Interface mutations in a minibinder against a response regulator

The target is a response regulator, possibly a single domain of the protein.

Target sequence: MKTTMQQQDIALKVMIIDDDEFQIEFVSELLSELGIDQIISASGGQSGLNIFDKTQKKPDLLICDIQMPDIDGFEFMRALGERNYQGGVILMSGQGAKVLYTASLVAQLSRQNFLGTIEKPMQKTDLEKAIAQLLNP

Starting minibinder: GLEEILKRLIDRLRERMPPESFERSEEMLRDMADVIMRFVEEHPELPADDLAEIIYQLFKYVRGVLGLESEELIEIFRDALDDIKAYLRERERQ

This is the structural model for those sequences.
Amino acid sequence: MKTTMQQQDIALKVMIIDDDEFQIEFVSELLSELGIDQIISASGGQSGLNIFDKTQKKPDLLICDIQMPDIDGFEFMRALGERNYQGGVILMSGQGAKVLYTASLVAQLSRQNFLGTIEKPMQKTDLEKAIAQLLNP
Amino acid sequence: GLEEILKRLIDRLRERMPPESFERSEEMLRDMADVIMRFVEEHPELPADDLAEIIYQLFKYVRGVLGLESEELIEIFRDALDDIKAYLRERERQ
């Protein structure tokens, strides 16, 4: 028996932005376990914006690290707002309750479809919750 | 207190910004003030310096969104943050 979520998960396009290649691969594997194989990635914030701008079909979900050396995840969210991105956004955090609080306040002011901040290491259930929220807002 | 500091911030921005720019910014600036006040009230357990850092990051985000990048406008936010830090530290002692 197929579920509606599994079929839509396979059709979803996801973009991962993280300067840590291990994290990109780790999150990619979790997405593959959910049946999502349309995955693009970028190793930094500016690279992510460049790829986003060149991509004709915009991703349905962005998964972005907060702590990146060139532009951080909050700056990335601002840039997505300027581009009128309408897909879902997850921010990833490696540390810090302060970062989680900051993300929640930014989310309250943001007009984007913010699905939450996930503390690393990301778990499959975190992705399942975010995808369910994206598909059934 | 905190409400008065945030009100002064917005009033100073109104005085120094072109009227059209302030009109476009006003809703977000007032929402920002409300979000800050609620957050500070809801988290009495957080140290003053942690609250101030979180507020600084929110100021930075809002300045970016609204394009408030002149040194004069940045200084108005800096002054408000300094006043907020002093308020939060005094509250923490009590």

All structures here are computed, and every statement about binding is a prediction from a modeled interface, not a measurement.

Round 1 applies Phe39→Leu, Ile54→Glu and Leu58→Met to the starting design, the first parent, and is predicted to be severely damaging. In the parent, these residues cover target Lys98, Tyr101, Leu105, Val106 and Leu109. The variant has no reliable bound position. Losing an aromatic ring and putting a charge into this largely nonpolar patch are plausible causes.

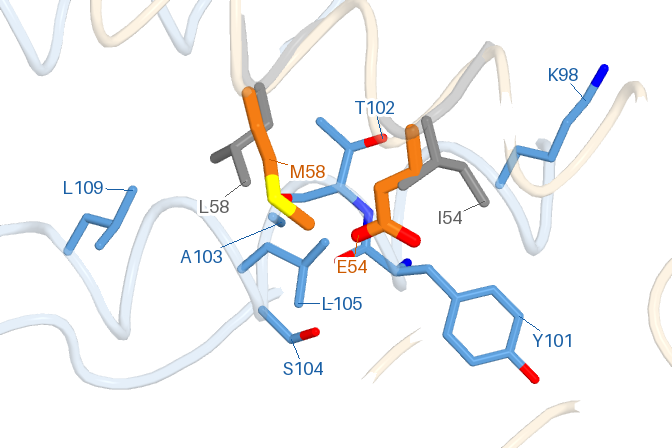
Ile54→Glu and Leu58→Met are overlaid on the parent's pose near target Lys98, Tyr101, Leu105 and Leu109, with old side chains gray, new ones orange and target residues blue. Here and below, any dashes link polar atoms that lie close in one sampled model; only those that persist from model to model count as bonds in the text.

Round 2, with Glu53→Asp, Ile54→Met and Gly64→Ser in the binder's third helix, scores level with the parent and is not kept. Asp53 preserves the salt bridge to target Lys98, and Met54 still lies against Lys98 and Tyr101. Ser64 adds a hydrogen bond to target Arg78, without a net predicted gain.

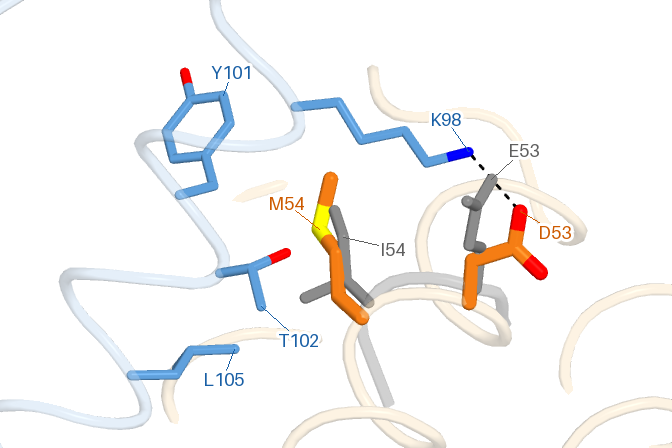
Ile54→Met and Glu53→Asp are shown with target Lys98, Tyr101, Thr102 and Leu105.

Round 3 combines Glu27→Asn, Asp50→Leu and Leu58→Tyr, and the calculation strongly disfavors it. No dependable complex emerges. The mutations remove the acids that pair with target Arg111 and Lys98, and tyrosine may be too bulky for the place Leu58 fills against target Leu105, Val106 and Leu109.

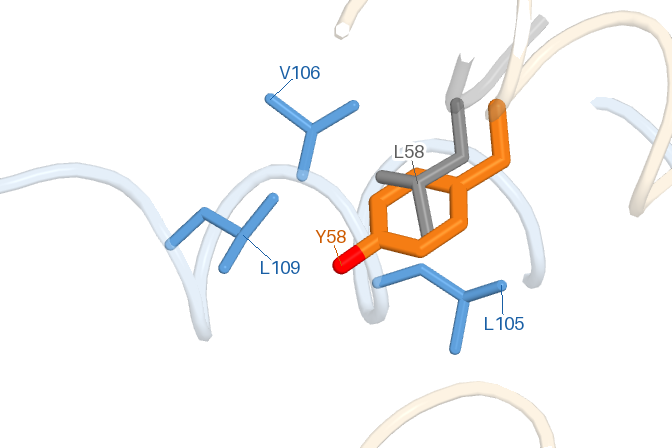
Leu58→Tyr is shown with target Leu105, Val106 and Leu109.

In round 4, Glu27→Pro, Ile54→Met and Gln57→Asn make binding less likely, by the model. Met54 and Asn57 keep their predecessors' partners, but Pro27 gives up the salt bridge to target Arg111 and may distort the binder's second helix. Proline is the likelier culprit, since Met54 also appears in the neutral round 2.

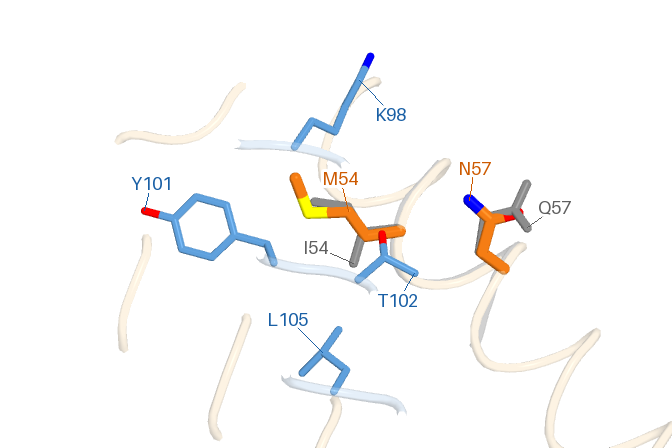
Ile54→Met and Gln57→Asn are shown with target Lys98, Tyr101 and Thr102.

Round 5 brings Glu45→Pro, Lys60→Glu and Val65→Ile, which are predicted to be tolerated, leaving the parent in place. Binder positions 45 and 60 hardly reach the target to begin with, and Ile65 rests on target Arg78 as valine does. In the binder's loop, Pro44 replaces His43 against target Tyr101.

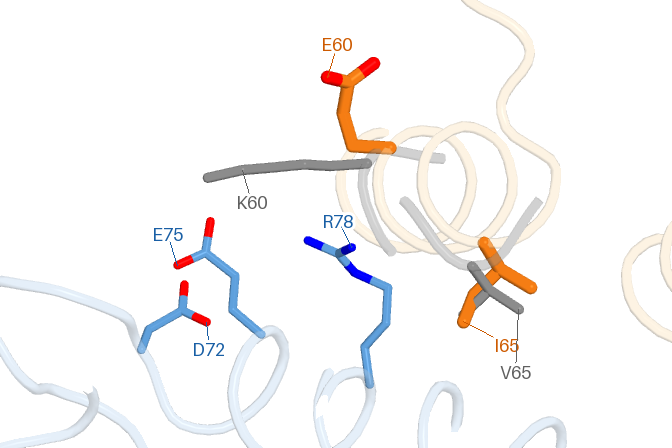
Val65→Ile and Lys60→Glu are shown with target Asp72, Glu75 and Arg78.

With Glu45→Ile, Ile54→Tyr and Leu58→Ile, round 6 scores below the parent. Ile45 makes no lasting contact, and Tyr54 retains target Lys98 and Tyr101. Ile58 holds target Leu105 and Val106 but loses Leu109, suggesting that a side chain branched nearer the backbone spans this patch less well than leucine.

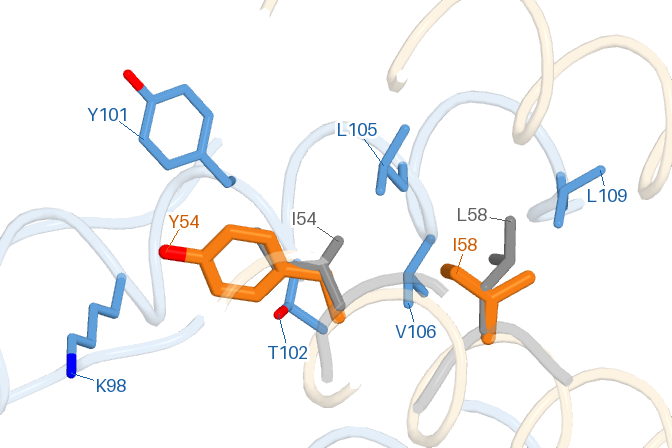
Ile54→Tyr and Leu58→Ile are shown with target Lys98, Tyr101, Leu105, Val106 and Leu109.

Round 7 introduces Met28→Leu, Tyr61→Phe and Val65→Trp, a set predicted to be advantageous, and the variant becomes the parent. Leu28 sits against target Leu109, which methionine only grazes. Phe61 adds target Phe74 and Arg78 to tyrosine's contact with Val106, and the broad Trp65 ring reaches from Arg78 to Leu109. The wider nonpolar coverage probably outweighs the loss of binder Glu53's salt bridge to target Lys98.

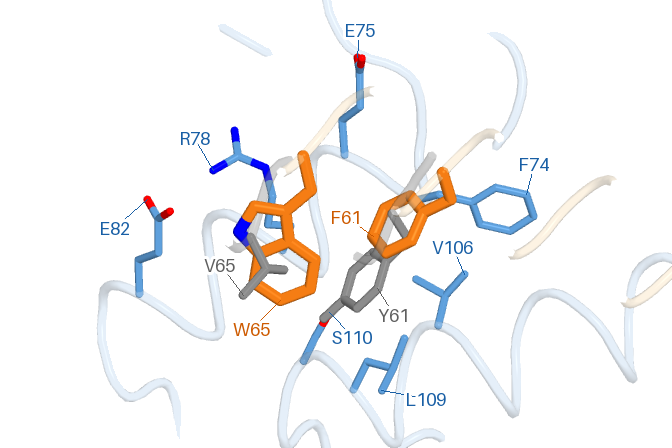
Tyr61→Phe and Val65→Trp are shown with target Phe74, Arg78, Val106 and Leu109.

After His43→Asn and Trp65→Val in round 8, the model finds binding much less likely. Asn43 largely withdraws from target Tyr101, and Val65 keeps Arg78 but falls short of Leu109. Binder Arg38 also loses a hydrogen bond to target Gln108. Renewed contacts from binder Met32 and Glu53 apparently cannot make up for removing both rings.

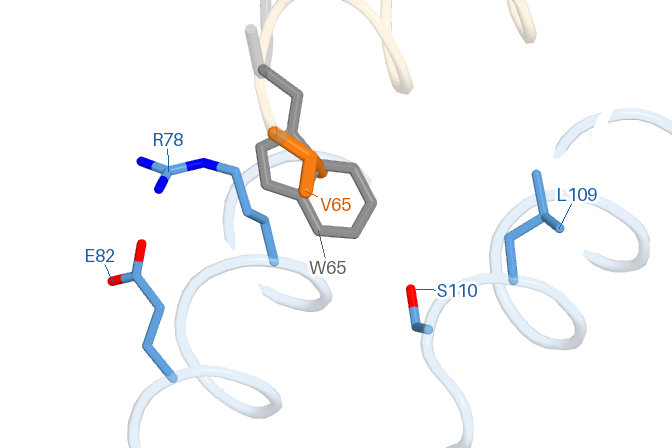
Trp65→Val is shown with target Arg78, Glu82, Leu109 and Ser110.

Round 9 tests Val35→Ile, Phe61→Tyr and Trp65→Val, and is disfavored by the calculation. Ile35 extends from target Leu105 to Gln108 and Leu109, while Tyr61 keeps all of phenylalanine's partners. Val65 again misses Leu109, a loss shared with round 8 that points to the value of tryptophan's reach.

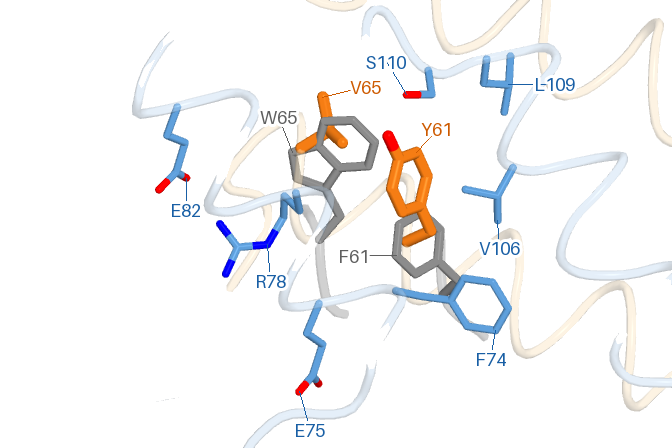
Phe61→Tyr and Trp65→Val are shown with target Phe74, Arg78, Val106 and Leu109.

Glu45→Val, Leu46→Asp and Glu53→Arg follow in round 10 and score far below the parent. The model cannot place this variant with confidence. Asp46 substitutes a charge for a loop leucine lying on target Tyr101, and Arg53 brings a positive charge near target Lys98; either could be responsible.

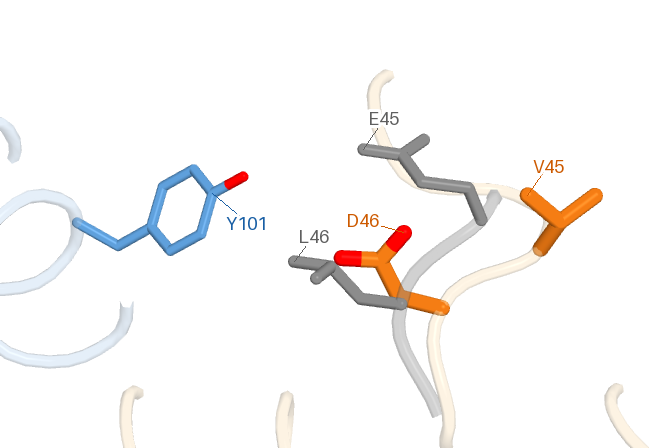
Leu46→Asp and Glu45→Val are overlaid on the parent's pose beside target Tyr101.

In round 11, Arg38→Ile, Ile54→Val and Phe61→Met are predicted to be highly damaging. Ile38 cannot form arginine's hydrogen bond to target Gln108, the shorter Val54 loses Lys98, and Met61 loses Arg78. Each mutation gives up a contact, so the cost may be cumulative.

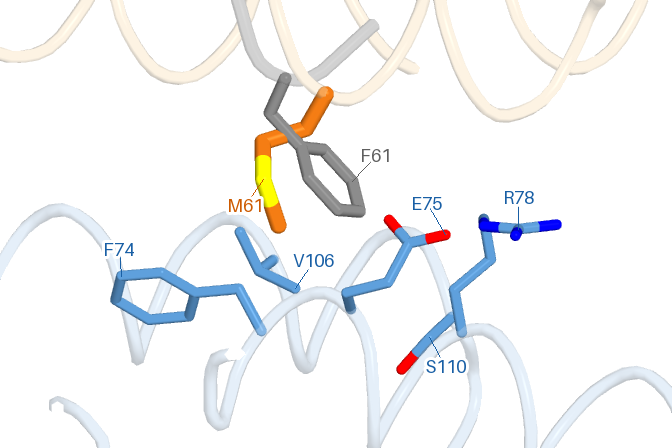
Phe61→Met is shown with target Phe74, Arg78 and Val106.

Round 12 pairs Leu28→Val with Leu46→Gln; the calculation is essentially indifferent, and the parent stays. Val28 now only brushes target Leu109, and Gln46 does the same at Tyr101. Both leucine contacts therefore appear dispensable, which suggests that any harm from Asp46 in round 10 involves more than lost packing.

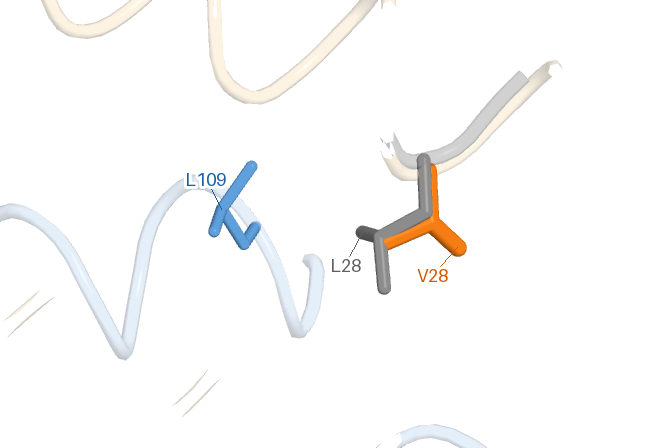
Leu28→Val is shown beside target Leu109.

Round 13, carrying Arg38→Glu and Ile54→Leu, is less likely to bind, by the model. Glu38 stays near target Gln108 without the hydrogen bond. Leu54 keeps target Tyr101 but trades Lys98 for Thr102. As in round 11, both positions lose a parent contact together, so their effects cannot be separated.

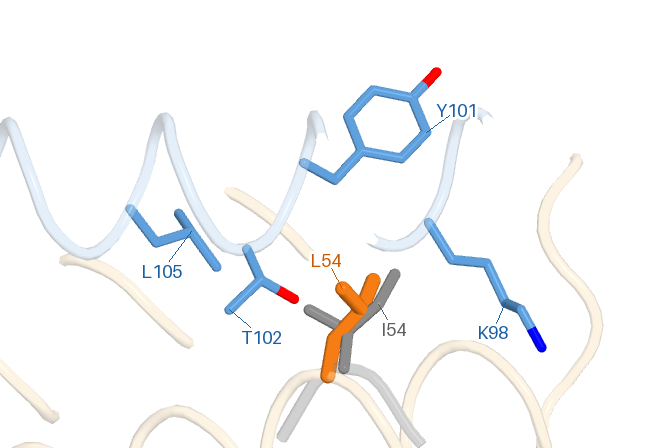
Ile54→Leu is shown with target Lys98, Tyr101, Thr102 and Leu105.

Asp31→Gln and His43→Phe, in round 14, are favored by the calculation and carried forward as the new parent. Gln31 gives up a salt bridge to target Arg111 and makes only glancing contact there and at Leu109. Phe43 lies against target Tyr101, as histidine does. The contacts alone do not explain the gain, though a less polar ring may suit the tyrosine better.

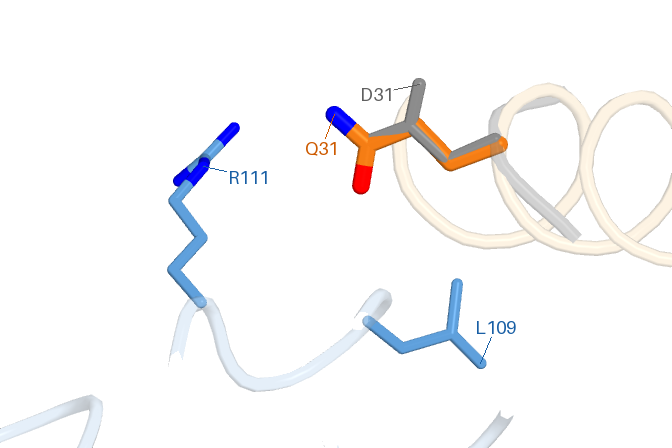
Asp31→Gln is shown with target Leu109 and Arg111.

Round 15 makes Glu27→Gln, Arg38→Asn and Phe39→Tyr, and scores far below the parent. No convincing binding mode is predicted. Binder Glu27 and Arg38 are only marginally engaged in this parent, whereas Phe39 rests on target Tyr101 and Leu105. An added hydroxyl at that nonpolar junction is thus a reasonable suspect.

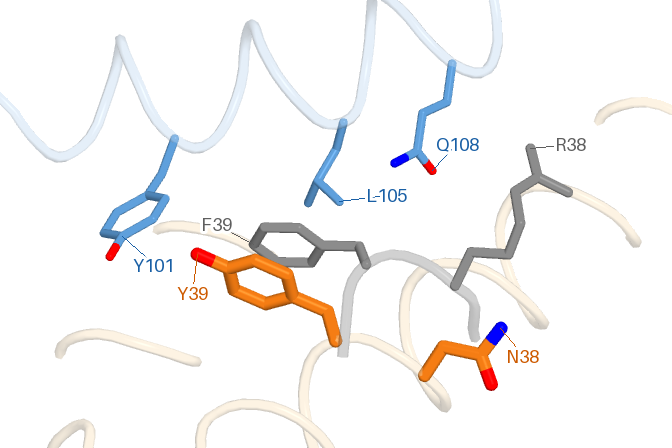
Phe39→Tyr and Arg38→Asn are shown with target Tyr101, Leu105 and Gln108.

For round 16, Gln31→Leu and Trp65→Asp are strongly disfavored by the calculation. Leu31 gains a firmer contact with target Leu109, but Asp65 loses that residue and touches Arg78 without forming a salt bridge. Binder Phe61 also leaves target Phe74. A small acid seems a poor substitute for the large ring.

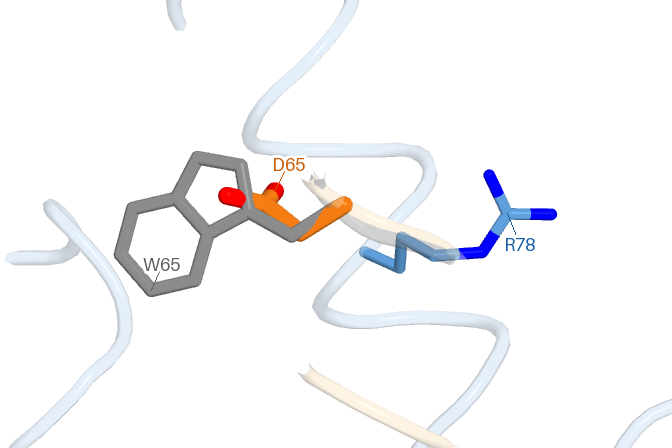
Trp65→Asp is shown beside target Arg78, with the parent overlaid on the variant's pose.

The best design overall is the round 14 variant, which carries Met28→Leu, Asp31→Gln, His43→Phe, Tyr61→Phe and Val65→Trp. It scores far above the starting design and has a confidently predicted interface.

Final minibinder: GLEEILKRLIDRLRERMPPESFERSEELLRQMADVIMRFVEEFPELPADDLAEIIYQLFKFVRGWLGLESEELIEIFRDALDDIKAYLRERERQ

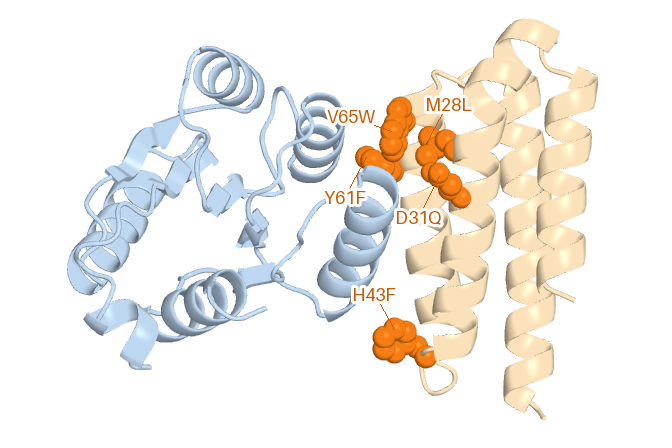
The final complex shows the target in pale blue and the binder in pale orange, with side chains that differ from the start as orange spheres.

For this target, the predictions favor broad nonpolar coverage of the helical face running from Lys98 to Leu109, extended to Phe74 and Arg78. On the binder, that means phenylalanines at 39 and 43 against target Tyr101, with Val35 and Leu58 over target Leu105 and Leu109. Position 54 appears to want a hydrophobic side chain that reaches both target Lys98 and Tyr101, preferably isoleucine or methionine, while Asp50 supplies a salt bridge to Lys98. Large aromatics are preferred at the other end, where binder Phe61 meets target Phe74, Arg78 and Val106, and binder Trp65 spans Arg78 and Leu109.

Binder positions 28 and 46 look more forgiving, and salt bridges to target Arg111 appear optional. The predictions argue against smaller residues at binder positions 61 and 65, acids at 46, 54 or 65, proline at 27, and replacing Arg38, Phe39 or Leu58. Because every round combines mutations, these preferences for individual positions remain inferences.